Fitting a minibinder to glycine N-acyltransferase-like protein 1

The starting design is a 79-residue minibinder that lays its first strand alongside a strand of the target and rests its helix on the neighboring surface. The target is glycine N-acyltransferase-like protein 1, isoform X2, from Boreoeutheria. All structures and binding effects here are computed, not measured, and may be mistaken.

Target: MLRIIALWKAVWKFLRELETELPFDPATPLLVRGEEKVQGNDLNLHRPIQEMTDNMDSYTNVYHMFSKEPQKSQEVLKNCEIINWKQRFQIQGLQESLGEGIRAAAFSKSVKVEHSTAVLLVTEDILKLNASSESKFGSCAETGHPDDDFESETPNFNYAQLAVSYSGLVNDNWKRGRNERSLRFIKRCIQDLPAACMLGPEGVPVSWVTMDPSCEVGMAYSMEKYRRTGNMARVMVRYMKYLRQKNIPFYLSVREENEYSRRFVQQLGFFEASCEWHQWICYPQNLVPF

Starting binder: MKKPNSNLYLPFSSKKYIHIKFRDGDIKFYKVENGIPIPLSKKEIKKTLLILLDYKEELRFMGFDIYFENGELKLEQIR

Predicted structure:
Amino acid sequence: MLRIIALWKAVWKFLRELETELPFDPATPLLVRGEEKVQGNDLNLHRPIQEMTDNMDSYTNVYHMFSKEPQKSQEVLKNCEIINWKQRFQIQGLQESLGEGIRAAAFSKSVKVEHSTAVLLVTEDILKLNASSESKFGSCAETGHPDDDFESETPNFNYAQLAVSYSGLVNDNWKRGRNERSLRFIKRCIQDLPAACMLGPEGVPVSWVTMDPSCEVGMAYSMEKYRRTGNMARVMVRYMKYLRQKNIPFYLSVREENEYSRRFVQQLGFFEASCEWHQWICYPQNLVPF
Amino acid sequence: MKKPNSNLYLPFSSKKYIHIKFRDGDIKFYKVENGIPIPLSKKEIKKTLLILLDYKEELRFMGFDIYFENGELKLEQIR
Repeated sequence: MLRIIALWKAVWKFLRELETELPFDPATPLLVRGEEKVQGNDLNLHRPIQEMTDNMDSYTNVYHMFSKEPQKSQEVLKNCEIINWKQRFQIQGLQESLGEGIRAAAFSKSVKVEHSTAVLLVTEDILKLNASSESKFGSCAETGHPDDDFESETPNFNYAQLAVSYSGLVNDNWKRGRNERSLRFIKRCIQDLPAACMLGPEGVPVSWVTMDPSCEVGMAYSMEKYRRTGNMARVMVRYMKYLRQKNIPFYLSVREENEYSRRFVQQLGFFEASCEWHQWICYPQNLVPF
Repeated sequence: MKKPNSNLYLPFSSKKYIHIKFRDGDIKFYKVENGIPIPLSKKEIKKTLLILLDYKEELRFMGFDIYFENGELKLEQIR
């Protein structure tokens, strides 16, 4: 994992010398992001909302993790209440070294783990510094590429925000989707996060891209009739320009065997990171008899 | 664009962690010991932000950012 930055480290050192007493021990080896899919019982509700959780919804039950000392994470993973081990869920991250601790914790709880990896593709935008600073990392938005004019030269095809009403279309064309849980997840992603498409001559999306809550760009698809016509490239160029203008970090993952997509995204200015994208899907045995 | 409700956790041990709740643009900081949440004091929040600053790159991968604004650290949910 790349760390930004002599300037920030110098400022951080100075502030640390002024530091007050920590709430806990100062060296935290693990950072965890958990997403809440449904507002359940919290301190401000007088009644629980029924249908608050779906223990089978591994699209939404996702944790992202990073550890500066992965070897110290195992005991925390086993015993802390942060992770709900009694649901189907995923752990995502950039560190293969988390795998041993995850597998050990899962084993102690009778949870099956399926590990998969993908090629992580990034641009320098993910490393962006303080928002008040001028960007020094090749501000691609100002290059004035012919690509900006490329999009305007295609009659009857229009770039647009992907409407949430097309969630069914996205779901039907996503290999990991095509079910009620994936549809609900896709609706939330399109509703809450940037999604873009190319509208074809009939005013219907023919190429599209979405983003998930972890800034991963995905579910990219072109209808068969419109593949290899430049529509996906046109969508991606405009979408990335929008994300850069909004200072929204983004990255994507591609299966290693998908050479076409890896080449395609590299032509858009992505490069393959030295670390992989990792996913551990966890299946508690006591939730499903099959 | 609506930002999803999200959580950041900084565990220190199996029974002690910091929980940061993001809800509709509001941010609440808790220390949790043995499952009991107690709001962080202003001093504890400042220290937590200093810890998170060392994770700036990782926070961006997770959809957050941390930066200085008017001489103070600000934690922001980007998405």

The binder's N7 and Y9 pair backbone to backbone with the target's G34 and V32. From the binder's helix, Y55 and M62 lie against the target's L31 and F66.

Is a candidate with N7→H, K46→N and K47→A expected to gain, keep or lose binding? It is likely to gain a great deal. On the binder's first strand, H7 keeps the backbone pairing with the target's G34 and extends its contact from E36 to E35. In the helix, N46 hydrogen-bonds to the target's E19 backbone, where lysine had no steady partner, and A47 still touches the target's L22. The binder's K43 also gains a salt bridge to E19. No single change can take the credit, and all three carry forward.

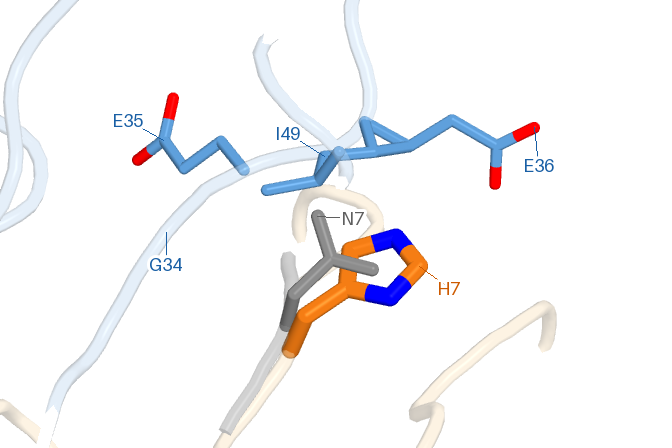
N7→H beside the target's G34, E35 and E36, with the old side chain gray, the new one orange and target residues blue. Only one of the repeated predictions is pictured each time, with dashes for its possible hydrogen bonds; the text counts only contacts that most of the models share.

Does P11→V impair predicted binding? No, it improves it greatly. This first-strand proline rested against the target's L30, V76 and I82. Valine keeps the V76 contact and adds a backbone hydrogen bond with L30. Proline lacks an amide hydrogen, while valine has one and favors strands, so the change probably extends the pairing between the proteins. This becomes the best design so far.

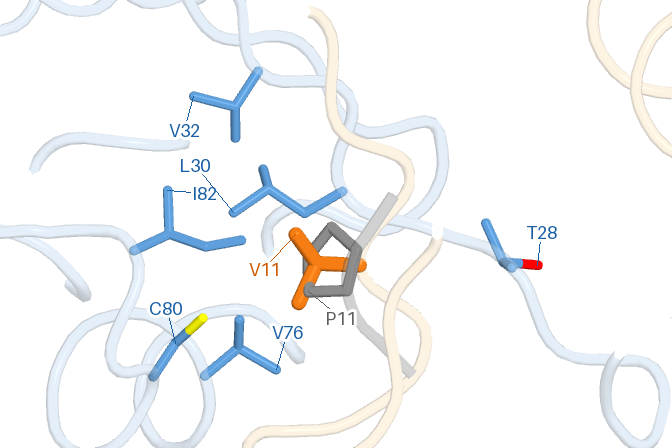
P11→V among the target's L30, V32, V76 and I82.

Are K21→Q, E58→S and R60→K a predicted improvement or a regression against the best design so far? Neither; the candidate performs on par. Q21, on the second strand, loses touch with the target's L45. In the helix, S58 still meets the target's F66, and K60 trades hydrogen bonds to the target's D125 and I126 backbone for one to K128. These positions seem to have some latitude, but the changes are not kept.

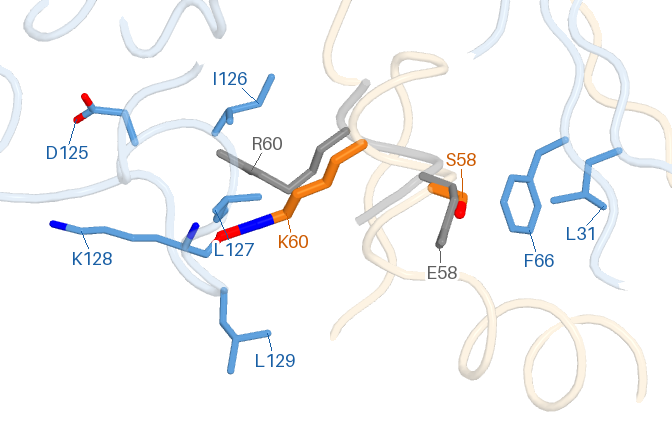
R60→K and E58→S near the target's F66, D125, I126 and K128.

Should we expect E33→Y to strengthen, preserve or weaken binding? It likely preserves it. The third-strand glutamate lies against the target's F24, and tyrosine only grazes that ring. An aromatic pairing might have helped, but little contact forms, and E33 stays.

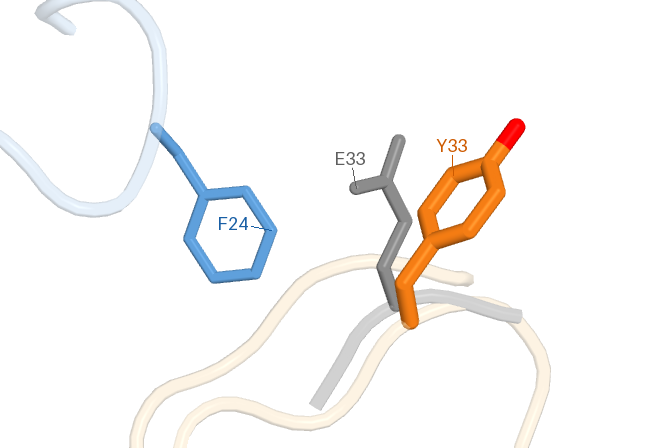
E33→Y beside the target's F24.

Does M62→K hurt modelled binding? Yes, severely. At the end of the binder's helix, methionine nestles among the target's L31, R33, H64, M65 and F66. Lysine keeps most of these contacts, and the backbone hydrogen bond to R33, but loses F66. The likely cost is putting a positive charge into a largely nonpolar pocket beside an arginine. M62 remains.

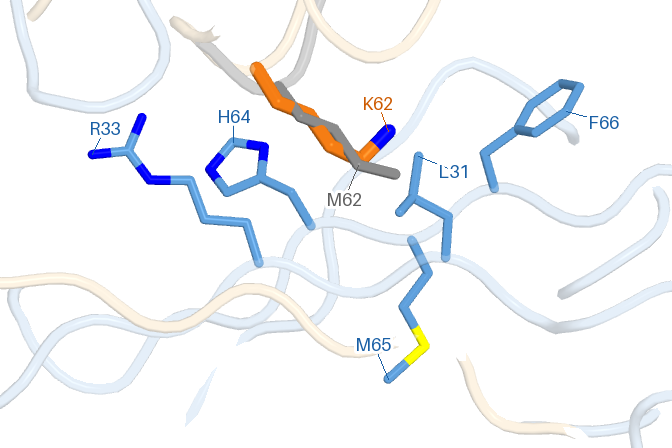
M62→K among the target's L31, R33, H64, M65 and F66.

Is L50→N a step forward or back in predicted binding? Neither; it comes out about level. This mid-helix leucine touches the target's W12, and asparagine reaches both W12 and R16. The site apparently accepts a polar side chain, though the best design so far keeps leucine.

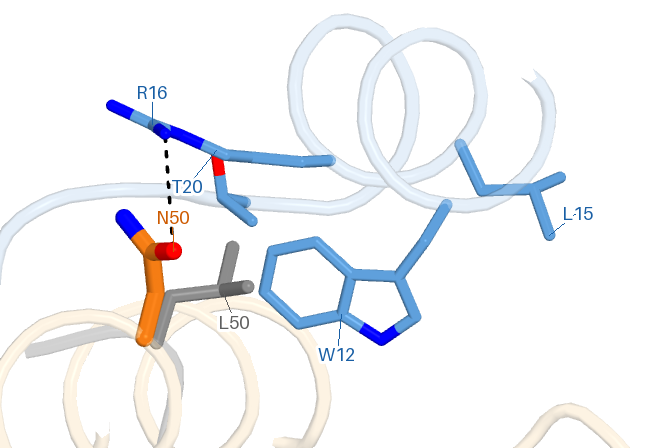
L50→N near the target's W12 and R16.

What is expected of binding with K16→R, Y55→W and R79→E? It likely falls sharply. On the second strand, R16 keeps the target's F24 and adds P23. In the helix, W55 retains tyrosine's partners and adds the target's S67. At the binder's tail, R79 had hydrogen-bonded with the target's R33 and P249, whereas glutamate only brushes D192, L193 and I248. Losing that anchor and bringing an acid near D192 is a plausible cause, but the three changes cannot be separated. None is kept.

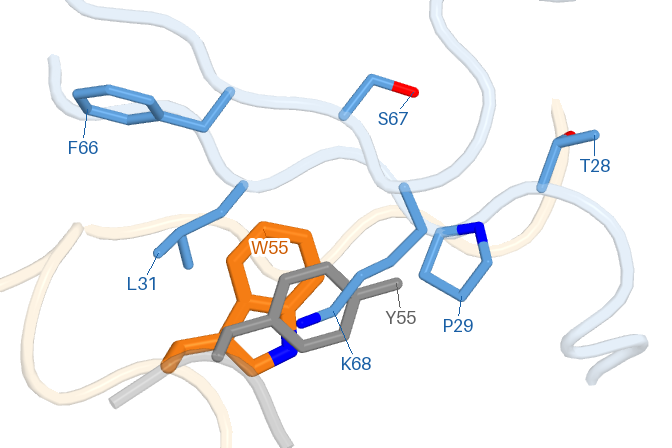
Y55→W against the target's P29, L31, F66, S67 and K68.

Do E44→Q, A47→E and E58→P impair computed binding? Yes, badly, and the candidate has no reliable placement on the target. All three are in the helix, where E44 sat near the target's like-charged E21, A47 against L22 and E58 against F66. Serine was tolerated at 58, so proline breaking the helix is a reasonable suspect, as is an acid beside the greasy L22. With no trustworthy new contacts, these remain guesses, and the changes are dropped.

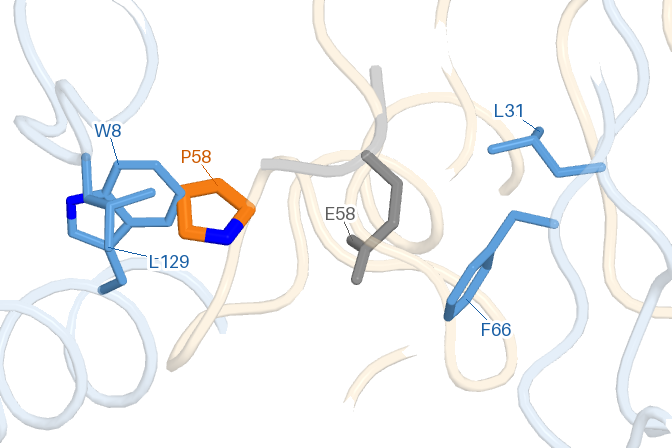
E58→P, with the variant laid onto the earlier design's pose, near the target's L31, F66 and L129.

Is L50→P a predicted improvement or a regression? A regression. Proline leaves the target's W12 for F14, and the binder's L8 and L10 lose contact with the target's L31. Since asparagine was acceptable here, the trouble is probably proline distorting the helix rather than the absence of leucine. L50 stays.

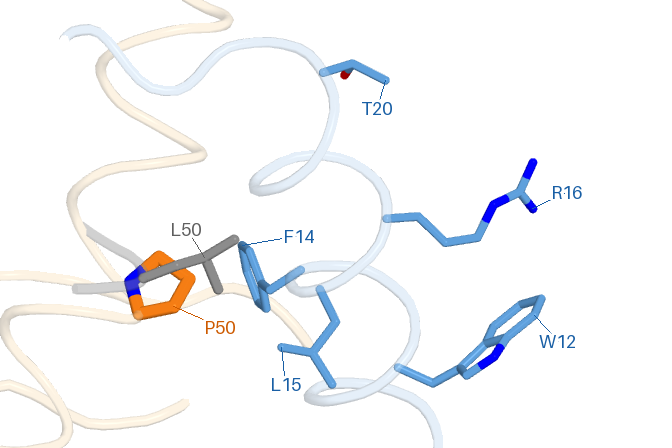
L50→P near the target's W12, F14 and L15.

Would R23→Y, M62→V and E69→L be expected to raise, hold or lower binding? They likely hold it. Y23, on the second strand, gives up a salt bridge to the target's E36, and L69, on the fifth, hardly reaches the target's E134. V62 loses the target's L31 and M65 but still meets R33, H64 and F66. Set beside the lysine result, this suggests that the pocket takes a smaller nonpolar residue more readily than a charge. The best design so far is unchanged.

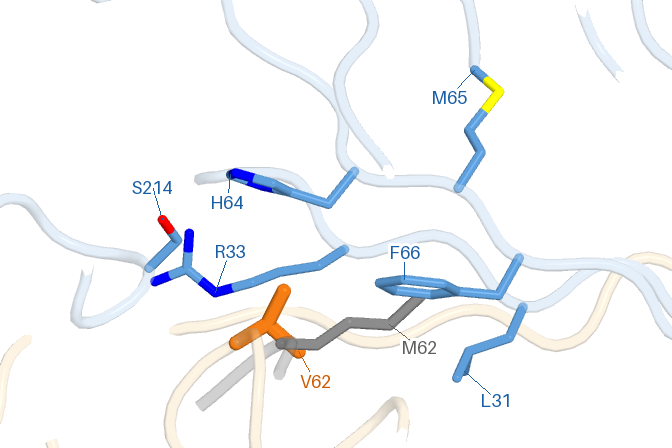
M62→V among the target's L31, R33, H64 and F66.

Do F12→L, K16→Y and Y67→K weaken predicted binding? Yes, by a wide margin. On the first strand, L12 keeps the target's F24 and P29 but loses A27. Y16 leaves F24 and just skims P23. On the fifth strand, K67 gives up tyrosine's contacts with the target's S132, S133 and K136, including a hydrogen bond to K136. Replacing that lysine's partner with another positive charge could be costly, though no change is tested alone. All are discarded.

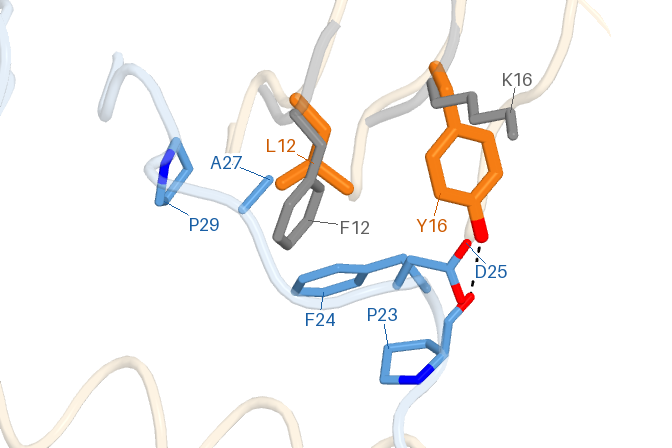
F12→L and K16→Y near the target's P23, F24, A27 and P29.

Does Y17→G count as an advance or a setback in modelled binding? A large setback. This second-strand tyrosine hydrogen-bonds to the target's E81 and lies against E81 and I82. Glycine makes no lasting contact, and the binder shifts on the target. The ring and hydroxyl probably help fix its position, and glycine may also loosen the strand. Y17 is retained.

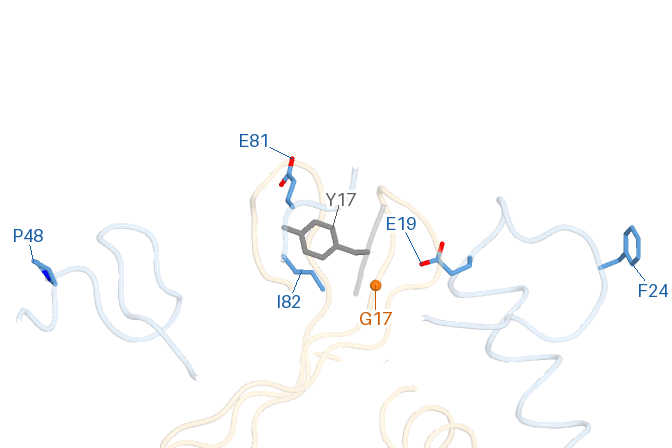
Y17→G near the target's E81 and I82.

Is D54→Y expected to add binding, maintain it or cost some? It likely maintains it. The helix aspartate scarcely meets the target's K68, while tyrosine lies against W8 and K68, with a backbone hydrogen bond to the latter. The contacts do not explain why this brings no gain. D54 stays.

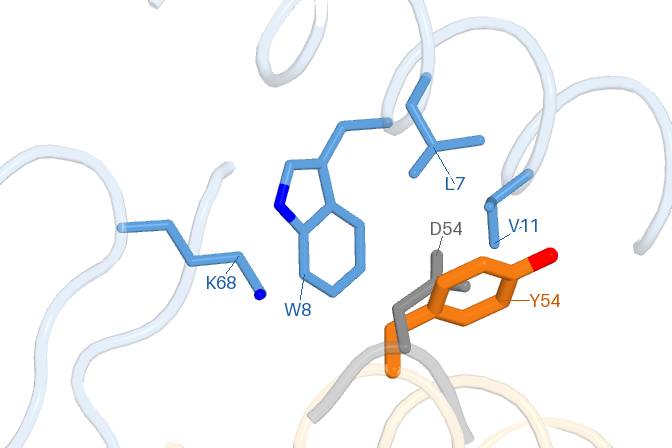
D54→Y beside the target's W8 and K68.

Do F12→N, K56→Y and N70→F impair predicted binding? No, it is left about intact. N12 keeps only the target's A27. In the helix, Y56 still touches the target's L129 and hydrogen-bonds to the backbone of K128 instead of N130. Loop position 70 has no stable contact either way. The ring at 12 thus looks dispensable, which points the earlier F12→L candidate's loss toward its other changes. These changes are not adopted.

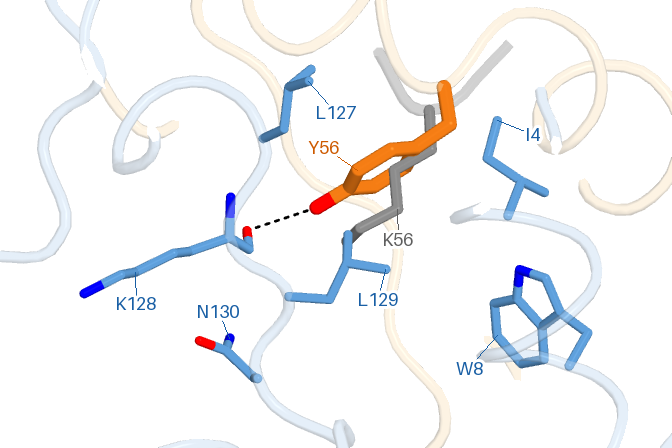
K56→Y near the target's K128, L129 and N130.

The best design overall carries N7→H, P11→V, K46→N and K47→A. It is predicted to bind far better than the start, with a confidently modelled interface.

Final binder: MKKPNSHLYLVFSSKKYIHIKFRDGDIKFYKVENGIPIPLSKKEINATLLILLDYKEELRFMGFDIYFENGELKLEQIR

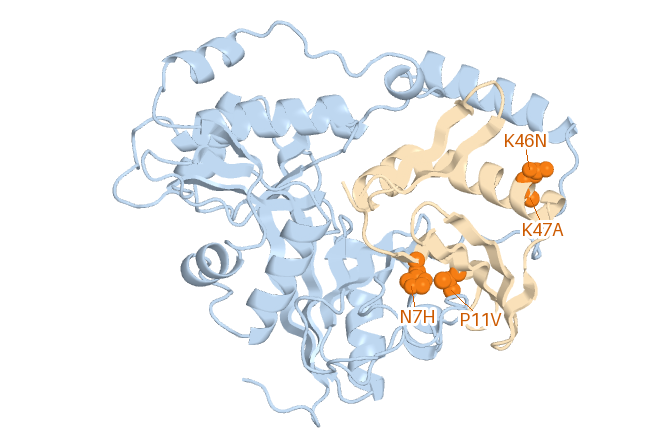
The final complex, with the target pale blue, the binder pale orange and side chains that differ from the start as orange spheres.

The predictions favor a binder whose first strand pairs with the target's L30, V32 and G34, using a strand-forming residue such as valine at 11. They favor tyrosine at binder position 17 against the target's E81 and I82, and a nonpolar side chain at 62 by the target's R33, H64 and F66. The binder's H7, N46 and A47 are favored as a set. Its Y55 and F61 cover nonpolar target surface, though neither was tested alone, and the case for keeping its K16, Y67 and R79 rests on combined changes.

Binder positions 12, 33, 54 and 56 look more forgiving, as does 50 if the helix is preserved. The predictions argue against proline in the pairing strand or mid-helix, a positive charge at 62, and stripping the side chain from 17.